# Redesigning a minibinder against MoaE

A protein surface that mixes exposed aromatic and aliphatic side chains with polar groups and open backbone poses a double problem: a binder has to cover the nonpolar parts closely while finding hydrogen-bond partners for the polar atoms it takes out of water. The site considered here is such a surface, built from helices, strands and loops of the molybdenum cofactor biosynthesis protein MoaE from Cyanophyceae.

Target sequence: MNGAIVVMSGMVRNQTDGKPVVALEYQAYAPMAIHVFQQIAVDIRQQWPDVSHIVIHHRTGKLTVGEISVLVAVGCPHRSEAFSACQYAIDTLKHNAPIWKKEHWEDGSTSWVSIGACEVDC

Starting minibinder, 84 residues: QKEEKEIERWLKNGGRKKFEKDLKARREKLKKMNLTSAKKRQFNEAFKFFYEKFSEASEDSPESAYLTYVRVIRVLDRLIKIFQ

In silico complex, binder last:
């Protein structure tokens, strides 16, 4: 019995801190990333027992501008709980999943995105 | 700002040596846990992955190295908690 579905998707942006970005590359240790996603689902159902559907997908590899990198969907009878659970899932995977983002710049150089000043954007 | 002071302190405390010490502490913790052989292998592969991320970040900048260090420890501690 779902009254609301909240979906959040992360999209590859065309710049970081004003610098043109041509691609984002995601590298992950997939077996442990999956364990983190599964634990997030467990935690969500414990916090919000009425949540019925939880989808957490993250792409890996090189993605170009405009491609979707991460998708989180949460179904729940109550809209406010769906939003809260979705936010929890996104924040938790960003901080705790073994998934790294490398930016590919227009000049051919690359850099890994650091947690901190850019944390919210990843 | 706060991050710049944290980076400076981390570098004064050895930087890379601190990272390696903290990884070693987590390896010792994992040895005391009741893990299957498959999970032990997955953690060994995860340590290799994390070391590679830290090494790559160190080539970029001291700031990148520090922020990667912080994230690696956070991620590793979360993974350990999942299987405790």
């Amino acid at each position: 019995m779902n009254g609301a579905i909240v979906v959040m998707s992360g999209m590859v942006r065309n710049q970081t801190d004003g610098k043109p970005v041509v691609a984002l590359e995601y590298q992950a240790y997939a077996p442990m990333a999956i364990h983190v996603f599964q634990q997030i689902a467990v935690d969500i159902r414990q916090q919000w027992p009425d949540v019925s559907h939880i989808v957490i997908h993250h792409r890996t590899g090189k993605l170009t501008v405009g491609e979707i990198s991460v998708l989180v969907a949460v179904g729940c009878p109550h809209r406010s709980e769906a939003f809260s659970a979705c936010q929890y899932a996104i924040d938790t995977l960003k901080h705790n999943a073994p998934i790294w983002k490398k930016e590919h710049w227009e000049d051919g150089s690359t850099s890994w995105v650091s947690i901190g000043a850019c944390e919210v954007d990843c | 700002q706060k991050e710049e002071k944290e980076i400076e302190r981390w570098l004064k405390n050895g930087g890379r040596k601190k990272f390696e010490k903290d990884l070693k502490a987590r390896r010792e913790k994992l040895k005391k846990m009741n893990l299957t052989s498959a999970k032990k292998r997955q953690f060994n592969e995860a340590f290799k992955f994390f070391y590679e991320k830290f090494s790559e970040a160190s080539e970029d900048s001291p700031e990148s190295a520090y922020l990667t260090y912080v994230r690696v420890i956070r991620v590793l501690d979360r993974l350990i908690k999942i299987f405790q």

All structures and changes in binding described here are computed predictions, not measurements.

The binder meets the target with its third and fourth helices. Helix 3 runs from target H35 and M32 past Y29 to W100 and W112, while helix 4 lies along target residues 94 to 100 and reaches V36 and Q39. Each design makes one or more replacements in the parent sequence, meaning the best sequence so far, and is compared with that parent.

1. R78→F. In the starting binder, R78 on helix 4 forms a salt bridge with target D43 and rests against N96. The design outperforms its parent in silico by a wide margin, and F78 is carried forward. The phenyl ring gives up the salt bridge but lies against target V36 and T92 as well as N96. Covering this partly nonpolar patch is probably worth more than a charge pair that must compete with water.

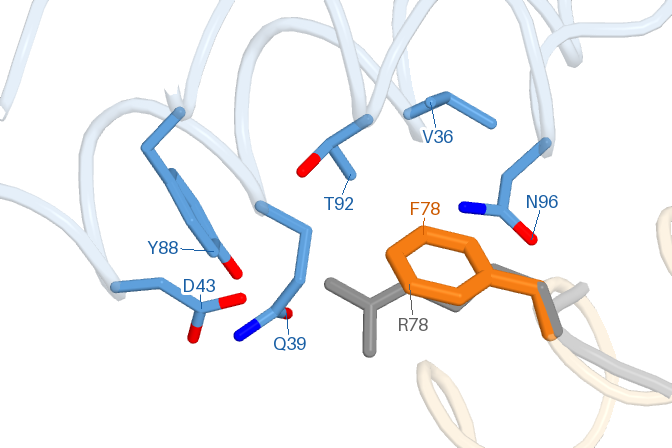
R78→F, with the old side chain in gray, the new one in orange, and target V36, Q39, D43, Y88, T92 and N96 in blue. Throughout, dashed lines are the polar contacts of just the one model drawn; some don't hold up in repeat predictions, and the text doesn't count them.

2. V75→F. Binder V75, about a turn earlier on helix 4, nestles against target N96, A97 and P98. The replacement is predicted to be strongly deleterious, so valine stays. The binder can no longer be placed reliably, which leaves no new contacts to interpret. A plausible explanation is that the helix comes too close to the target here to admit a ring.

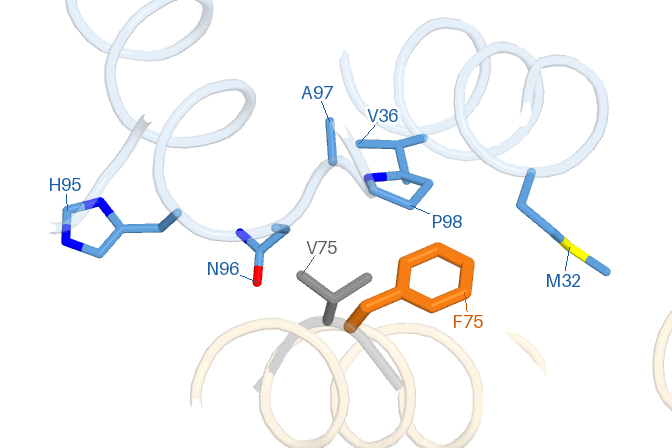
V75→F beside target M32, V36 and H95 to P98.

3. R71→E/I82→V. On helix 4, R71 hydrogen-bonds to the backbone of target K94, A97 and I99 and touches W100 and I115, while binder I82 meets target V36 and Q39. This pair is expected to hurt badly and is dropped. E71 contacts and hydrogen-bonds to target W100 but loses the backbone bonds, and V82 reaches only Q39. Glutamate cannot donate hydrogen bonds to backbone carbonyls as arginine does, a likely cause, although the shorter side chain at 82 may contribute.

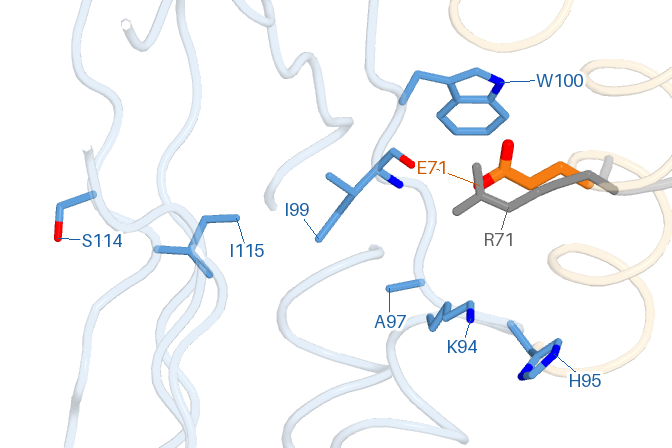
R71→E among target K94, A97, I99, W100 and I115.

4. Q42→E/A46→L/A57→H. Along helix 3, Q42 touches target P31 and hydrogen-bonds to H35 and, through backbone, to Y29. Binder A46 touches only Y29, and A57 has no lasting contact. The combination is predicted to be beneficial and becomes the parent sequence. E42 retains target P31 and H35, L46 spans Y29, M32 and P98, and H57 meets W100 and W112. The larger side chains at 46 and 57 may fill vacant space, outweighing some contacts lost elsewhere, but their contributions cannot be separated.

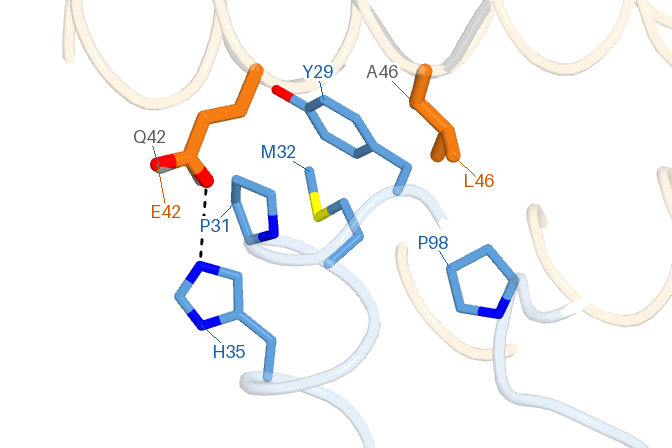
Q42→E/A46→L with target Y29, P31, M32, H35 and P98.

5. L46→Y/R74→Q. Binder L46 sits among target Y29, M32 and P98, and R74 on helix 4 leans on target H95. The design underperforms severely in silico, leaving the parent unchanged. Y46 no longer touches P98, Q74 only grazes H95 and N96, and binder residues 42, 43 and 45 all lose contacts. That disturbance suggests tyrosine is too bulky for the space, though the replacement at 74 may share responsibility.

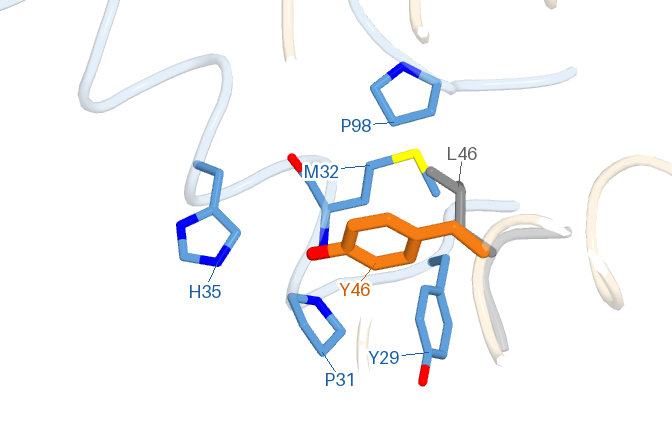
L46→Y near target Y29, M32 and P98.

6. F49→Y/E56→Y. In the middle of helix 3, F49 lies across target Q27, A28, Y29, P98 and W100, while E56 touches target W112. Together the replacements are expected to hurt greatly, and neither is kept. Y49 hydrogen-bonds to Q27 but leaves A28, Y29 and P98, and Y56 bonds to the backbone of W112. The added hydroxyl may pull ring 49 out of its seat. Whichever replacement is responsible, the new hydrogen bonds do not compensate.

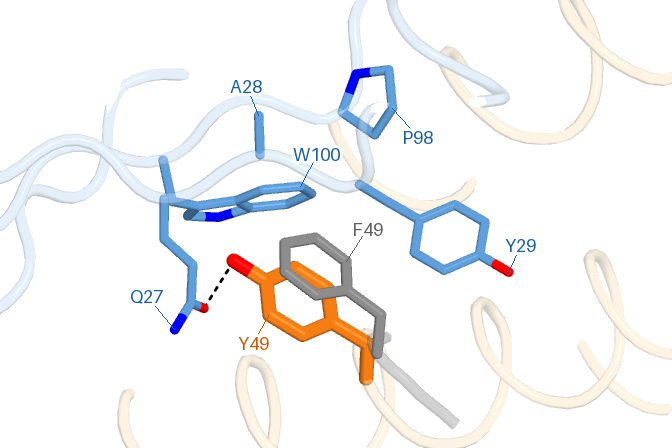
F49→Y with target Q27, A28, Y29, P98 and W100.

7. E42→D/E56→D. Binder E42 touches target P31 and hydrogen-bonds to H35, and binder E56 lies against target W112. Shortening both acids is predicted to be neutral, and the parent is retained. D42 hydrogen-bonds to target Y29 instead, while D56 still reaches W112. Both positions seem to allow some freedom in side-chain length.

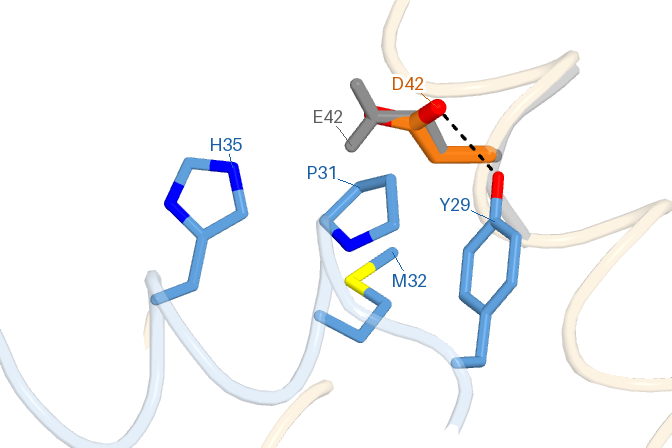
E42→D beside target Y29, P31, M32 and H35.

8. L67→D. Early in helix 4, L67 touches S114 in a target loop. In silico the design performs about as well as its parent, which stays in place. D67 keeps the S114 contact and adds a hydrogen bond to the backbone of target G116. The cost of drawing a carboxylate partly out of water may cancel what that bond provides.

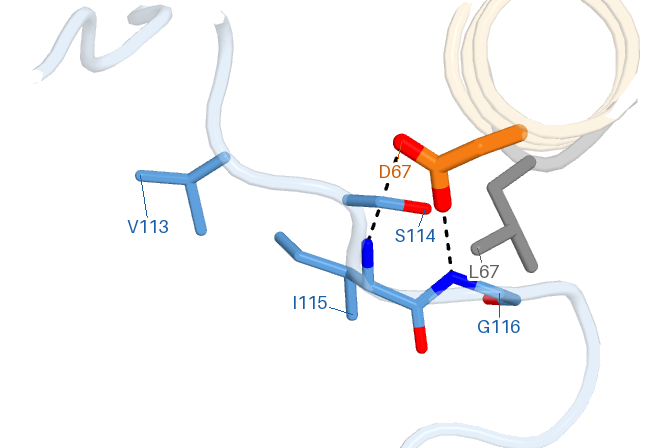
L67→D along target V113, S114, I115 and G116.

9. E42→Q. This restores the starting residue at a position where glutamate contacts target P31 and hydrogen-bonds to H35. It is expected neither to help nor to hurt, so E42 remains. Q42 touches target Y29 and P31 and makes a backbone hydrogen bond with Y29. The charge appears unimportant, which suggests that the gain in design 4 comes from L46, H57 or both.

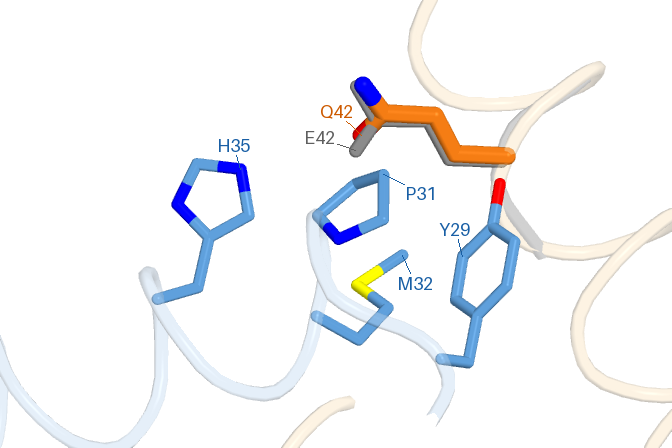
E42→Q with target Y29, P31, M32 and H35.

10. F43→D. The ring of F43, on helix 3, rests on target M32. The replacement is predicted to be highly deleterious and is discarded. The binder's new aspartate hardly reaches M32, and binder K39 and L46 lose their links to target H35 and P98, respectively. A short, charged group is probably a poor cover for methionine's nonpolar side chain, and the effect seems to spread along the helix.

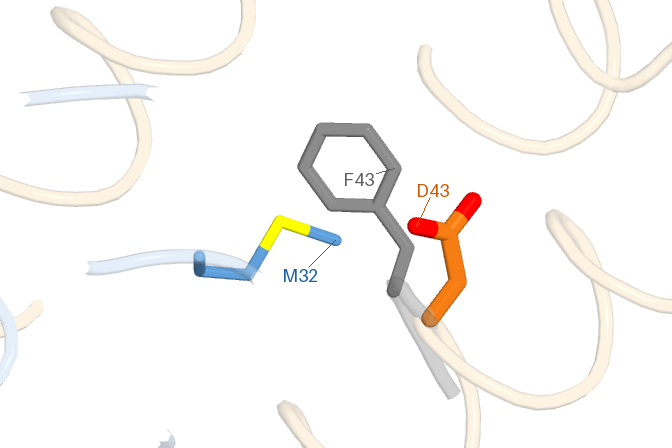
F43→D next to target M32.

11. L46→Y/R71→W/V75→Y. Binder L46 contacts target Y29, M32 and P98; R71 touches W100 and bonds to the target backbone at K94, A97 and I99; and V75 sits against N96 to P98. The design falls far short of its parent in silico and is set aside. No dependable bound arrangement emerges, so contacts cannot explain the result. Crowding by the large rings is plausible, as is the loss of arginine's hydrogen bonds.

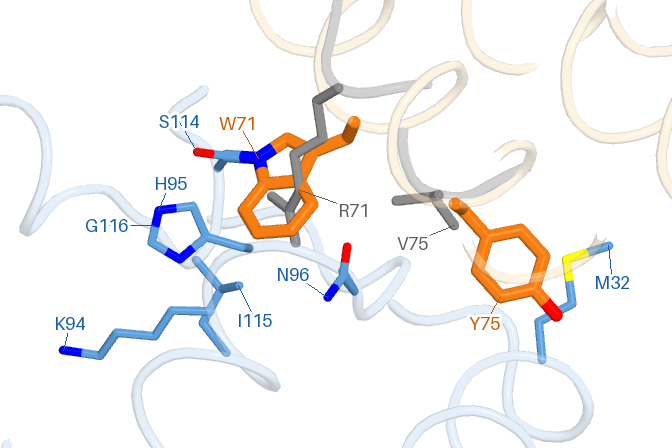
R71→W/V75→Y with target M32, K94 to N96 and S114 to G116.

12. F78→L. In the current parent, F78 covers target V36, Q39, T92 and N96. Leucine is expected to hurt considerably, and phenylalanine stays. L78 holds on to V36 and N96 but misses Q39 and T92, and some helix 3 contacts also disappear. Hydrophobicity alone seems insufficient here, with the breadth of the ring probably needed to span the patch.

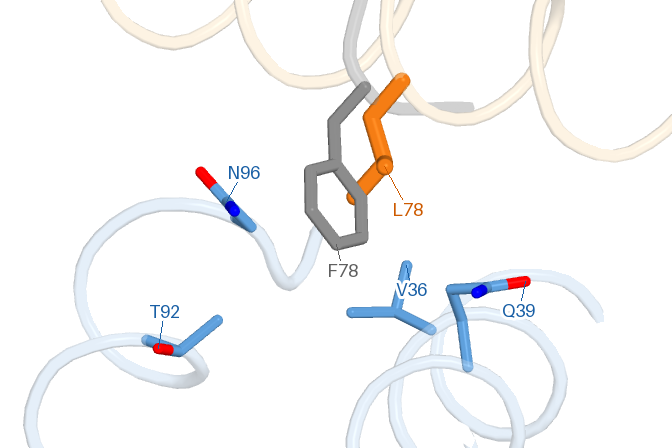
F78→L facing target V36, Q39, T92 and N96.

13. F43→I/F78→L. Binder F43 lies on target M32, and F78 on target V36, Q39, T92 and N96. With both rings replaced, the design underperforms heavily in silico and is not kept. I43 makes only glancing contact with M32, and L78 again reaches just V36 and N96. Because F78→L is already very costly alone, this result says little about isoleucine at 43.

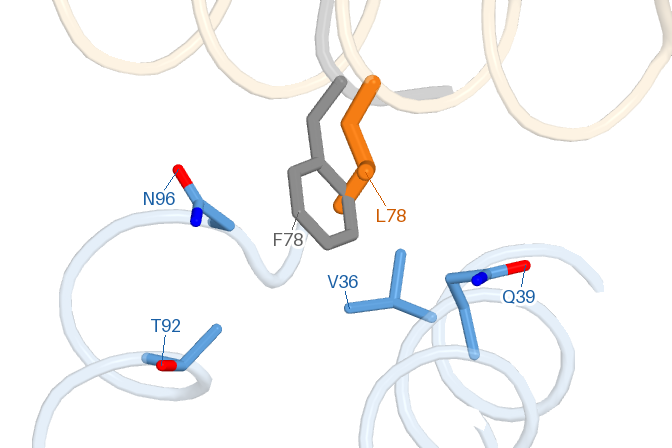
F78→L, as modelled in design 13, with target V36, Q39, T92 and N96.

14. F49→N. Binder F49 bridges the target's Q27 to Y29 strand and its P98 and W100. The replacement is predicted to be sharply deleterious, so the parent stands. N49 offers a hydrogen bond to W100 in place of all that packing, and binder E45 loses its bond to target Y29. This single replacement shows that position 49 matters in its own right, most likely for its broad nonpolar contact.

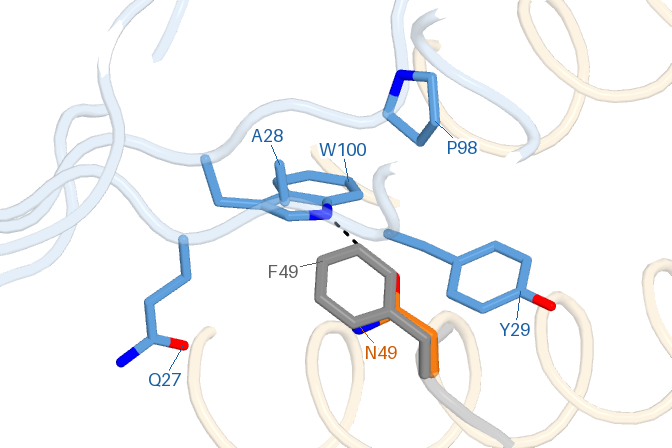
F49→N among target Q27, A28, Y29, P98 and W100.

15. F78→M. Methionine takes the place of the binder ring that contacts target V36, Q39, T92 and N96. The parent far outperforms this design in silico and is retained. M78 reaches V36, Q39 and N96 but not T92. Of the residues tried here, only phenylalanine touches T92, which supports the idea that a wide, rigid ring suits the patch better than a flexible or branched chain.

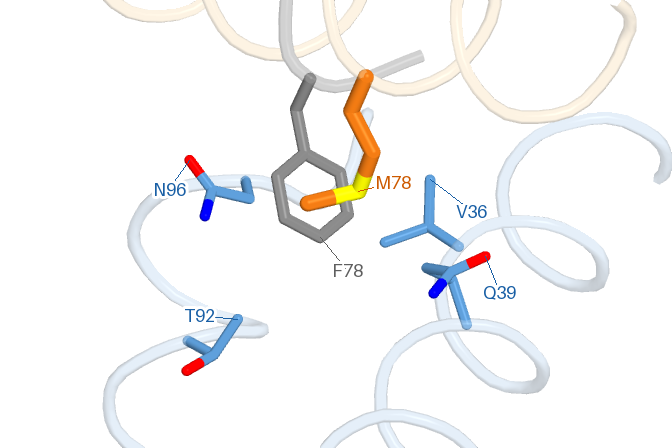
F78→M beside target V36, Q39, T92 and N96.

16. D60→S/F83→Y. Late in helix 3, D60 hydrogen-bonds to the backbone of target W112, and late in helix 4, F83 touches target H35. The pair is expected to hurt, though not drastically, and is dropped. S60 scarcely contacts W112, while Y83 stays against H35 and adds a hydrogen bond to it. The lost backbone bond is a reasonable suspect, but a cost from tyrosine cannot be excluded.

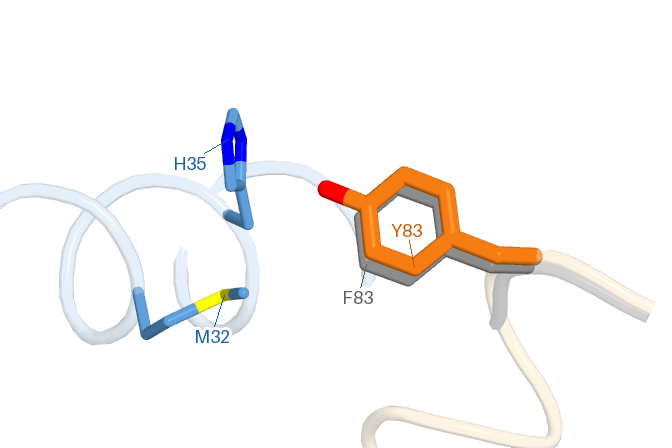
F83→Y near target M32 and H35.

17. K53→Y/R74→S. On helix 3, K53 hydrogen-bonds to target Q27 and stretches along Q27, W100 and W112, while binder R74 touches target H95. These replacements are predicted to be very deleterious, and neither is adopted. Y53 retains only W112, S74 bonds to target N96, and binder L46 slips off M32 and P98. Lysine may fit because it combines a nonpolar stem with a polar tip. However, this design and design 5 both remove R74, so that loss could also matter.

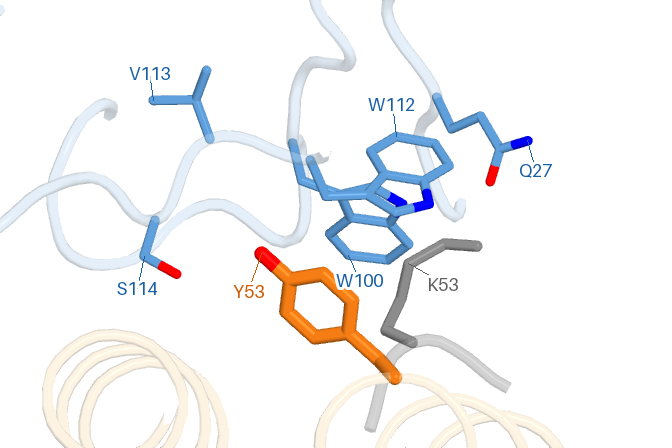
K53→Y with target Q27, W100 and W112 to S114.

18. D60→E/S64→K. Binder D60 bonds to the backbone of target W112, and S64, near the start of helix 4, only brushes target S114. The design outperforms its parent in silico, and both replacements are carried forward. E60 keeps the backbone bond, adds a hydrogen bond to target S111 and lies against both residues. K64 also bonds to S111 and the W112 backbone. Longer polar side chains probably reach this strand more easily, although neither can be credited alone.

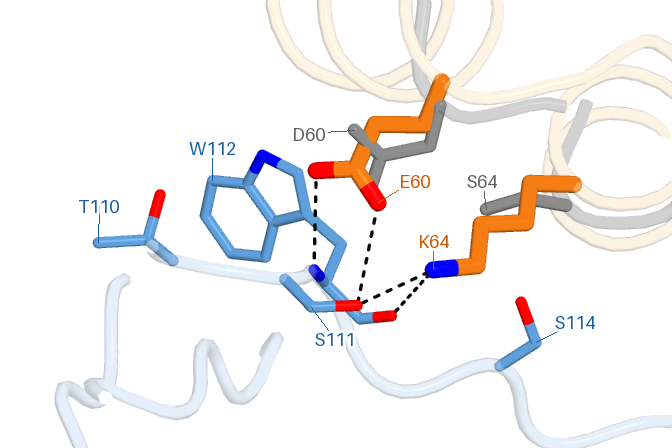
D60→E/S64→K along target T110, S111, W112 and S114.

19. V70→G. Binder V70, on helix 4, makes no persistent contact with the target. The replacement is predicted to be neutral, and the parent keeps valine. G70 is likewise out of contact, and the distant backbone hydrogen bond between binder E42 and target Y29 is lost with no evident cost. Glycine generally destabilizes helices, but no such penalty is apparent in this interface prediction.

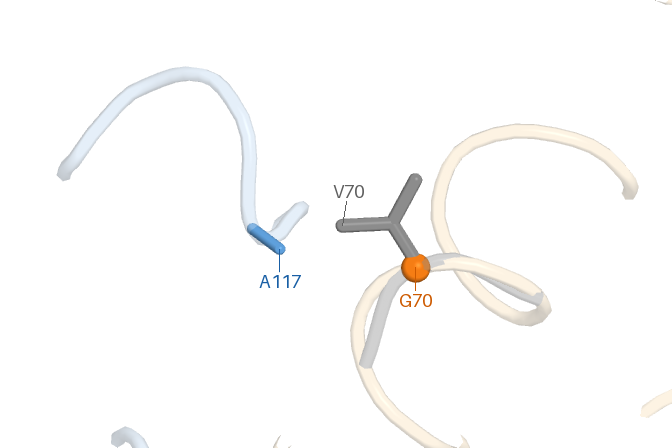
V70→G with target A117.

The best sequence overall is design 18, which carries Q42→E/A46→L/A57→H/D60→E/S64→K/R78→F. It far outperforms the starting binder in silico, and its interface is predicted with confidence.

Final sequence: QKEEKEIERWLKNGGRKKFEKDLKARREKLKKMNLTSAKKREFNELFKFFYEKFSEHSEESPEKAYLTYVRVIRVLDFLIKIFQ

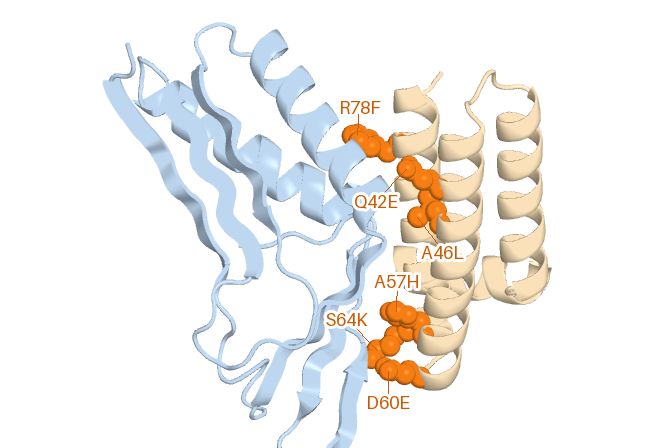
The whole final complex, with the target in pale blue, the binder in pale orange and the side chains that differ from the start as orange spheres.

Against this target, the predictions favor a closely fitted nonpolar center. The clearest preferences are for phenylalanine at binder position 78, over target V36, Q39, T92 and N96; at 49, between target Y29, P98 and W100; and at 43, on target M32. Beside these rings, they favor a small side chain such as valine at 75. Leucine at 46 and histidine at 57 are favored jointly, extending coverage to target M32, P98 and the tryptophans.

Around that center, the predictions favor long polar side chains: binder R71 for the target backbone at K94, A97 and I99, binder K53 for target Q27, and binder E60 with K64 for target S111 and W112. These preferences rest on combined replacements and are individually less certain. Binder positions 42, 56, 67 and 70 each tolerate at least one alternative.

The predictions disfavor a large ring at 75 and probably at 46, short polar residues at 43 or 49, and arginine, leucine or methionine at 78. More generally, they favor preserving broad nonpolar contact at this site over trading it for a new hydrogen bond.